Designing a minibinder for a dihydroneopterin aldolase/epimerase domain-containing protein

The target is a dihydroneopterin aldolase/epimerase domain-containing protein from Bacteria candidate phyla.

Target sequence: MFRVILSKITLRLYIGILKEEKVNKNTIVISIEYNEKRKYIVDYSSVYALVLKTAHSKKWLLLEDMAESIYKEIIKSNKQIMNLMVSVKKINPVKMKKCKDVEVIYDNK

Starting binder: GSEPRVTIRFSGDLSPEDVVRAYRRQSGAADLLDVPLDDETVEAVKALLSPLESLTPEEFRERARAVIAIVRARQ

Here is the predicted structure of the unmutated complex.
């Protein structure tokens, strides 16, 4: 059994509920981890493509909604994946100068 | 079981008040972001926010609604 890690996929996206966030992009860092068996290899470049497609599919309001959608799209398209973890970070959130980032994690614990 | 669990983390040099403010933003209550918080309100919200790890999506949404309700009741 192998663990695949797609680390620190960095995007500039319109995401958030604040007026400033509707006109200025946020830096979003997405990390994906999953287990696979040698018998059922998942092409990690197709997982990467799903992440990009889902992240750009709309202007998300909440980080948790985007993270949930990414999680669900990966599972839907790759039923052989086990122990999926999706991490989504918003870096230097607007009007929160003391906050370096906010991270939402979806996993199967 | 493939049912997801939700964890939310805030990093940085954050006070308890900063965490409460950050959580209000993540729960969709942007209109309340600048509302001053007295100590009683902060303590009530802190009790609801601990811990924010390994929640079902429904549990997370319920806590978000509860935070909004407490802050609005103090207006």
């Amino acid at each position: 059994m192998f663990r695949v890690i797609l680390s620190k996929i960095t995007l500039r996206l319109y995401i958030g509920i604040l007026k400033e966030e509707k006109v200025n992009k946020n830096t979003i860092v997405i990390s994906i981890e999953y287990n696979e068996k040698r018998k059922y290899i998942v092409d990690y470049s197709s997982v990467y493509a799903l992440v990009l497609k889902t992240a750009h599919s709309k202007k998300w309001l909440l980080l948790e909604d985007m993270a949930e959608s990414i999680y669900k799209e990966i599972i839907k398209s790759n039923k052989q994946i086990m122990n999926l973890m999706v991490s989504v970070k918003k870096i230097n959130p607007v009007k929160m100068k003391k906050c370096k980032d906010v991270e939402v994690i979806y996993d199967n614990k | 079981g493939s049912e997801p669990r939700v964890t939310i983390r805030f990093s940085g040099d954050l006070s308890p008040e900063d965490v409460v403010r950050a959580y209000r933003r993540q729960s969709g209550a942007a209109d309340l972001l600048d509302v001053p918080l007295d100590d009683e309100t902060v303590e009530a919200v802190k009790a609801l926010l601990s811990p924010l790890e390994s929640l079902t999506p429904e549990e997370f949404r319920e806590r978000a609604r509860a935070v909004i309700a407490i802050v609005r009741a103090r207006q």

Nothing here was measured: the structures and all effects on binding are a model's predictions.

1. Q: What do the binder replacements R9→E and L14→I do?

A: The predicted effect is negative, and the binder has no reliable placement. R9, in the first strand, formed a salt bridge with target E103, while loop residue L14 rested against target K98 and C99. Glutamate facing E103 would plausibly repel it, though the reshaped side chain at 14 may also matter.

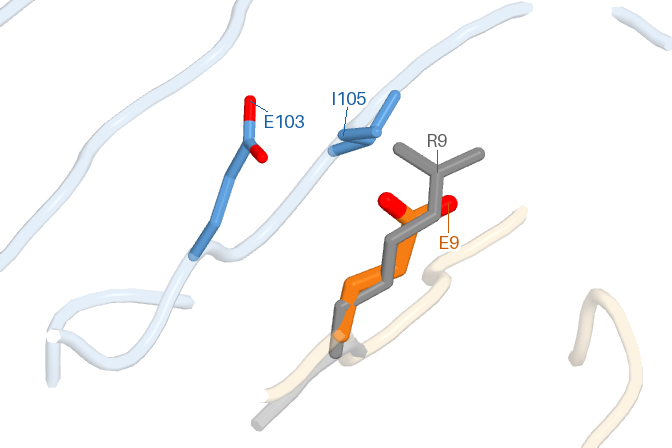
R9→E near target E103 and I105, with the old side chain gray, the new one orange and target residues blue. The close-ups each come from a single predicted structure, whose polar contacts are dashed; the discussion ignores those that don't recur across predictions.

2. Q: How does the starting design respond to D18→S and S54→N?

A: They are expected to hurt, leaving the pose uncertain. D18 in the first helix only grazed target K98, and S54 in the second had no lasting target contact. Such sparse contacts do not explain the result.

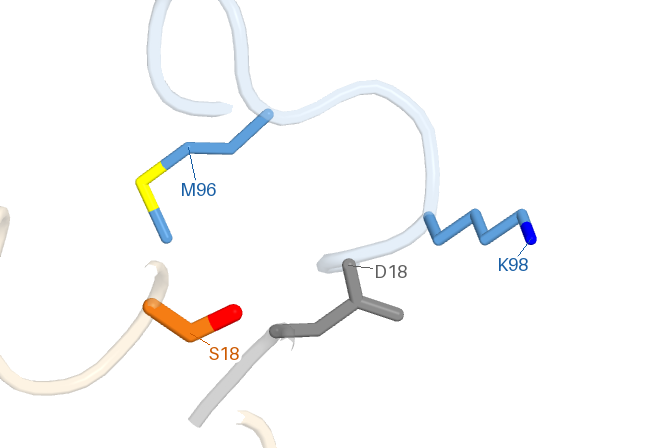
D18→S laid onto the earlier pose, near target M96 and K98.

3. Q: What about S11→R with S27→Q?

A: The pair is computed to be favorable and enters the working design. Strand residue 11 keeps its backbone hydrogen bonds to target K100 and D101, and trades serine's side-chain hydrogen bonding for a salt bridge to D101, despite the positive target K89 nearby. In the first helix, Q27 hydrogen-bonds to target E64, where serine made no steady contact. Longer reach may serve both positions.

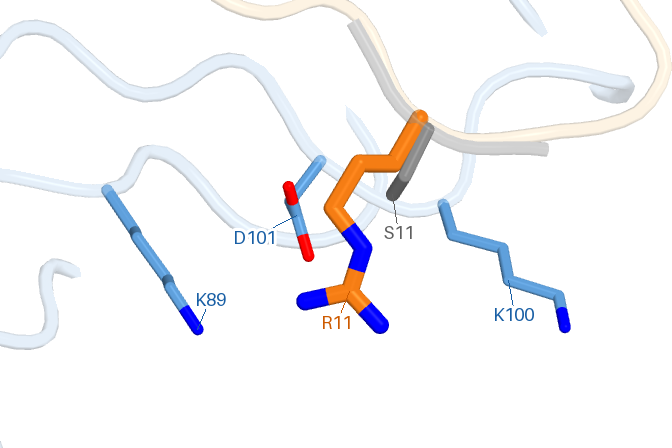
S11→R beside target K89, K100 and D101.

4. Q: What happens in the first helix with D18→E and Q26→E?

A: This variant is more likely to bind, by the model, and becomes the working design. E18 still only brushes target K98. Position 26 gives up target L63 and a hydrogen bond to E64 for a salt bridge with target K90 and contact with V102. That charge pairing may outweigh the proximity of the negative target E21.

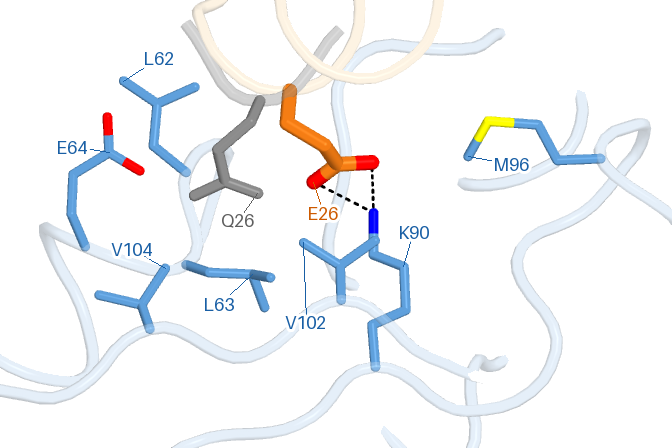
Q26→E among target L63, E64, K90 and V102.

5. Q: How do R5→W and F60→M fare?

A: They are expected to hurt greatly, and no dependable pose emerges. R5 paired with target D107 through its backbone, and F60 in the third helix lay against target E64. Losing the ring or crowding the strand could each be responsible.

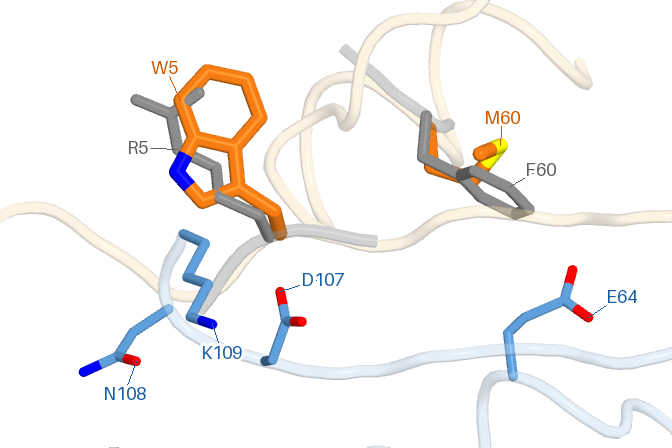
R5→W and F60→M near target E64, D107, N108 and K109.

6. Q: What follows from R11→K, R25→F, E26→K and S54→R?

A: The predicted effect is strongly negative, with the docking unresolved. R11, R25 and E26 had salt bridges to target D101, E21 and K90, respectively, while S54 skimmed target K109. Phenylalanine cannot form such a bridge, and K26 and R54 could face like charges, so several causes are plausible.

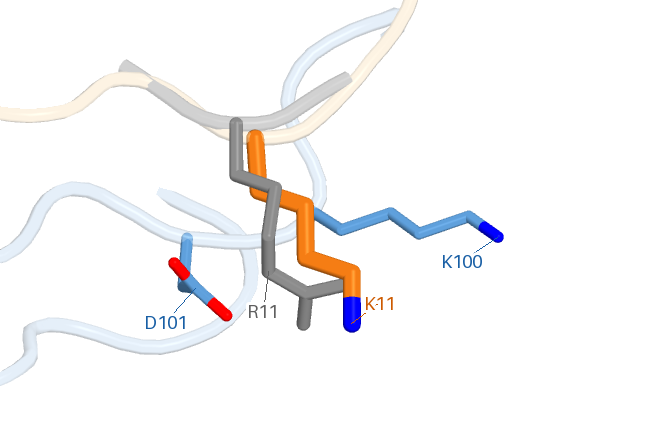
R11→K beside target K100 and D101.

7. Q: And if the replacements are S2→R, F10→L, E18→M and F60→Y?

A: The set is computed to be highly unfavorable, and the model cannot place the binder with confidence. Previously, S2 hydrogen-bonded to target N108, F10 covered target V102, E18 grazed target K98 and F60 met target E64. Leucine might cover V102 less well, but this trial cannot single it out.

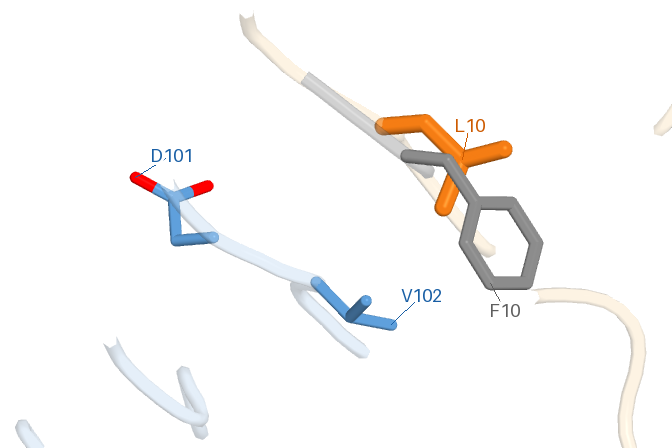
F10→L near target D101 and V102.

8. Q: What do the loop replacements S2→A and L33→F bring?

A: The variant is much less likely to bind, by the model. Alanine loses the hydrogen bond to target N108, and residue 33 shifts from target I17 to L18. Meanwhile, binder R25 loses L18 and its salt bridge to target E21, suggesting that the larger ring displaces it.

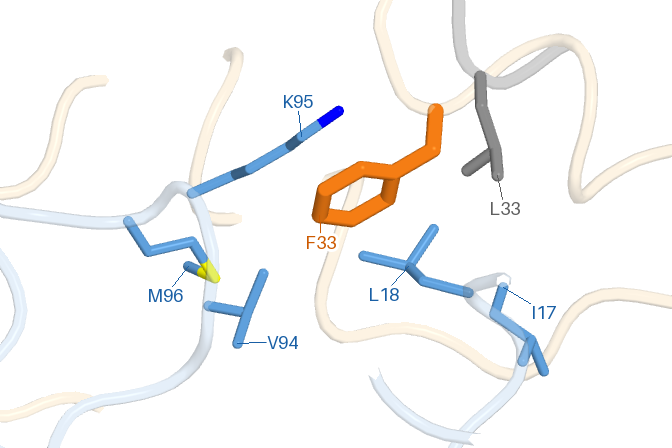
L33→F near target I17, L18 and V94 to M96.

9. Q: What if serine takes two positions, through R11→S and L14→S?

A: This is expected to hurt badly, and the pose becomes unreliable. Serine can neither keep the salt bridge to target D101 nor match leucine's nonpolar surface against target K98 and C99. The starting design docked with S11, which casts some suspicion on position 14.

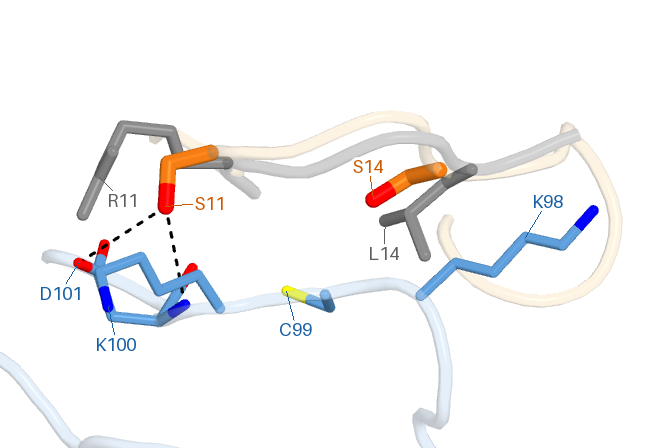
R11→S and L14→S beside target K98 to D101.

10. Q: Do R24→F and L52→A, in the first and second helices, make a difference?

A: Yes, the predicted effect is positive, and both are carried forward. Neither old residue held a target contact, and now only F24 grazes target I17. Elsewhere, binder E26 settles against target K90 and binder P57 against target Y106, while binder R25 loses its bonds to target E21 and V94. The gain may be indirect, as the contacts offer no clear explanation.

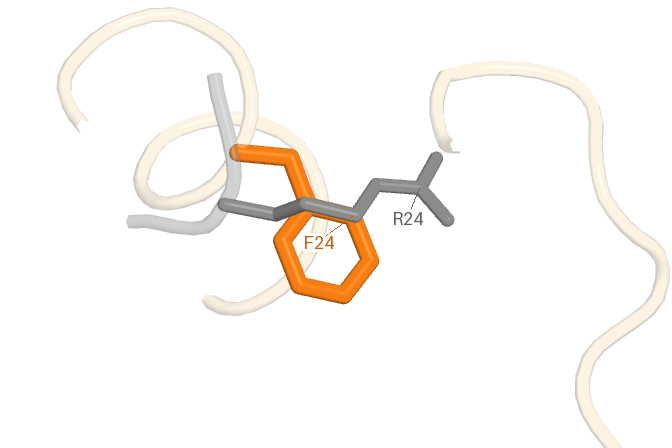
R24→F, with no target residue close enough to be drawn.

11. Q: What comes of L14→K with L33→F?

A: The combination is computed to be very unfavorable and yields no trustworthy pose. L33 only brushed target L18, whereas L14 lay against target K98 and C99. A positive charge may suit that lysine-rich target loop poorly, although F33 also appeared in the setback of trial 8.

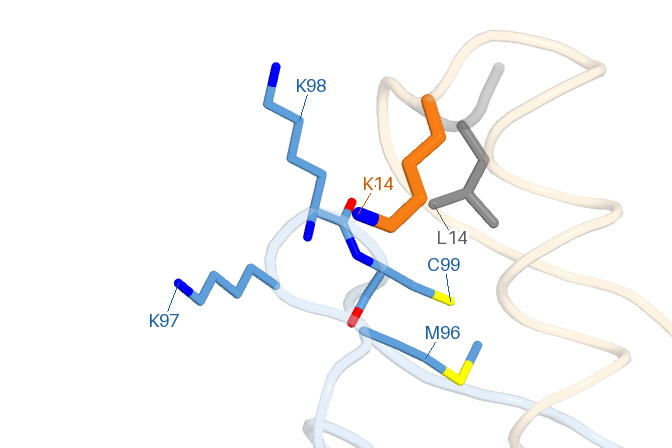
L14→K near target M96 to C99.

12. Q: How does the interface take R9→Y and L33→Q?

A: The predicted effect is sharply negative. Y9 retains the backbone bond to target E103 and contact with I105 but loses the salt bridge, and Q33 lets go of target L18. Binder R11 now pairs with E103, apparently without making up the loss. As in trial 1, the charge at 9 seems valuable.

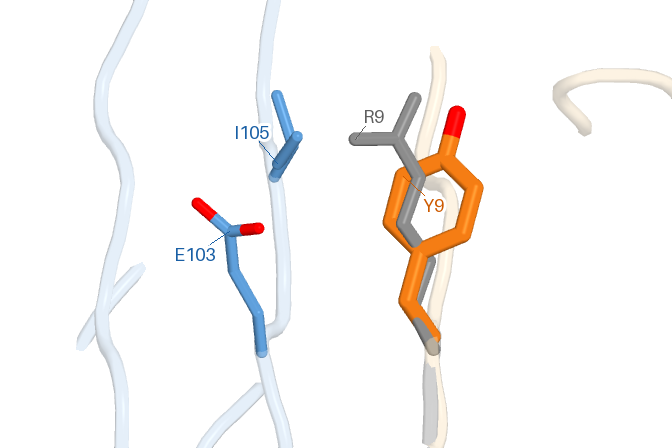
R9→Y beside target E103 and I105.

13. Q: Where do P4→Q, R5→G, E18→Y and R61→E lead?

A: They are expected to hurt severely, with no secure placement. P4 sat against target Y71 and Y106, and R5 paired with target D107. In the working design, E18 and third-helix R61 form salt bridges with target K98 and E68, respectively. Removing those bridges and loosening the strand with glycine could all contribute.

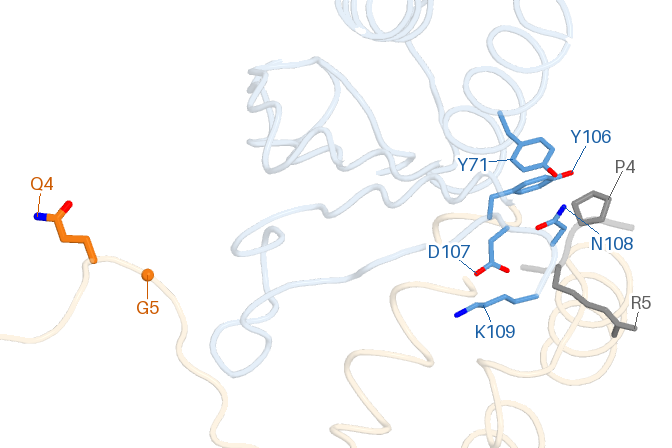
P4→Q and R5→G laid onto the earlier pose, near target Y71 and Y106 to K109.

14. Q: What is the effect of R25→Q and F60→E?

A: Binding is less likely, by the model. Q25 preserves arginine's contacts with target L18 and M96, but E60 loses touch with target E64. An acid in place of a ring beside that glutamate is a plausible cause, though it is not tested alone.

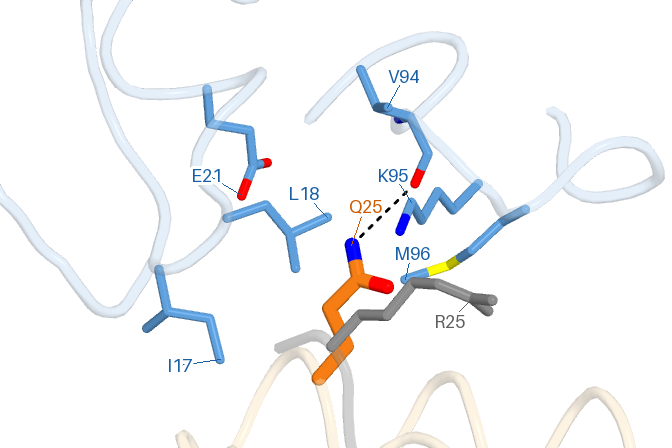
R25→Q near target L18, E21 and M96.

15. Q: What about R5→E together with R61→Q?

A: They are computed to be unfavorable. E5 keeps the backbone bond to target D107 and adds a salt bridge to target K109. However, Q61 loses the bridge to target E68, and binder F60 comes off target E64. The third helix's losses may outweigh the strand's gain.

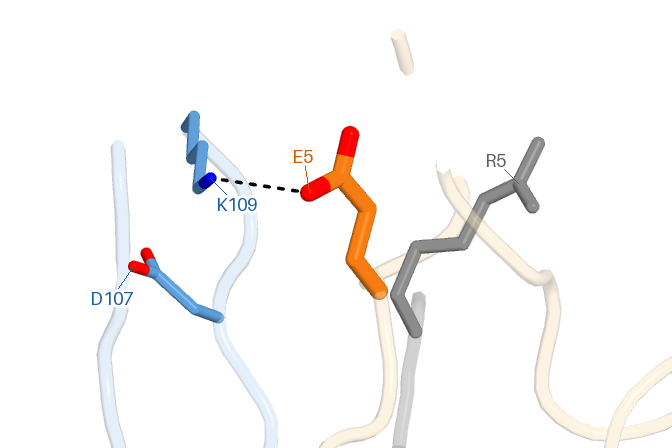
R5→E beside target D107 and K109.

16. Q: What do I8→V, Y23→F, P51→A and V67→I do together?

A: They are expected to help, and all join the working design. Strand residue 8 goes from resting on target V102 and V104 to grazing E103 and V104. The other three, all helical, have no steady target contact before or after. Binder P4, T7 and R25 gain contact with target N108, I105 and I17, respectively, perhaps because changes within the fold adjust its fit.

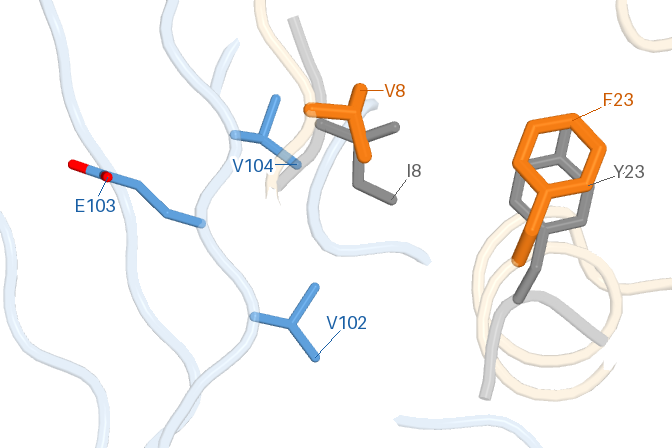
I8→V and Y23→F, with target V102 to V104.

17. Q: How does the first strand respond to R11→W and G12→W?

A: The predicted effect is heavily negative, and the pose is in doubt. Tryptophan cannot replace R11's salt bridge to target D101. G12 lay just within reach of target K98 and K100, where a bulky ring may not fit.

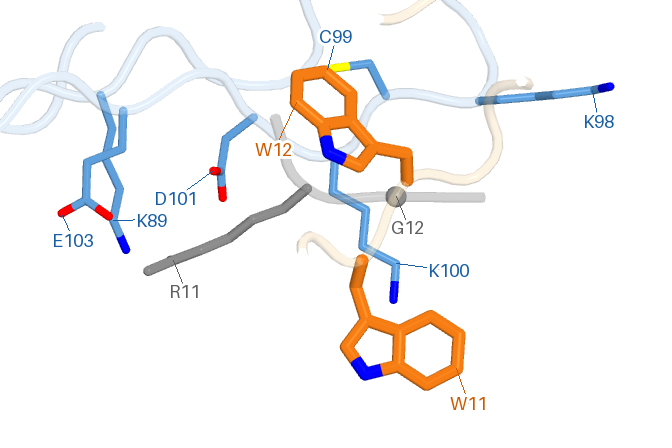
R11→W and G12→W laid onto the earlier pose, near target K89, K98 to D101 and E103.

18. Q: What results from F10→V, R25→H, Q27→K and F60→Y?

A: The variant is far less likely to bind, by the model. V10 still meets target V102, and K27 turns a hydrogen bond with target E64 into a salt bridge. But H25 reduces the bridge with target E21 to a hydrogen bond and loses target I17 and V94, while Y60 barely reaches E64. The new charge pair seems unable to offset the thinner packing.

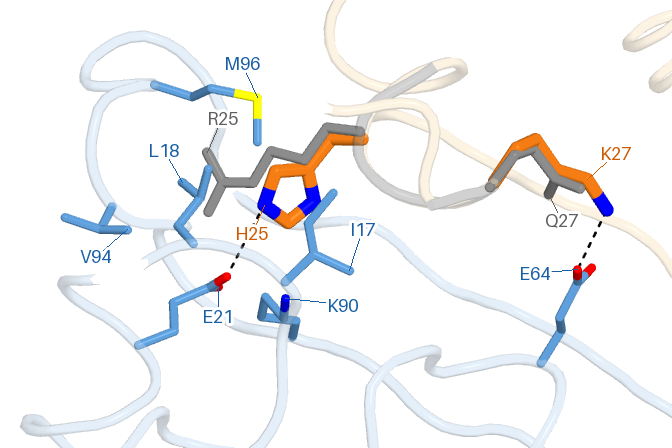
R25→H and Q27→K near target I17, L18, E21, E64, V94 and M96.

The best design comes from trial 16 and is predicted to be far more likely to bind than the start. It carries I8→V, S11→R, D18→E, Y23→F, R24→F, Q26→E, S27→Q, P51→A, L52→A and V67→I.

Final binder: GSEPRVTVRFRGDLSPEEVVRAFFREQGAADLLDVPLDDETVEAVKALLSAAESLTPEEFRERARAIIAIVRARQ

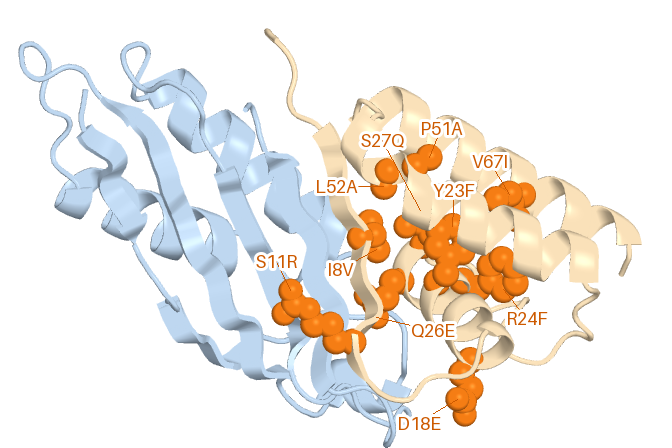
The final complex, with the target pale blue, the binder pale orange and side chains that differ from the start as orange spheres.

The predictions favor a binder whose residues 5 to 13 pair through the backbone with the target stretch from D107 to K98. Nonpolar side chains support that pairing: P4 and V6 on target Y106, F10 on target V102, and L14 on target K98 and C99. In the helices, A22 and the long R25 cover target M96, and Q27 and F60 meet target E64.

They also favor matched charges, with arginines at binder 9, 11, 25 and 61 facing target E103, D101, E21 and E68, and glutamates at 18 and 26 facing target K98 and K90. Avoid acids at 9, 60 and 61, bulky rings at 12 and 33, and replacing F10, L14 or F60. Because replacements always came in groups, each of these preferences remains an inference.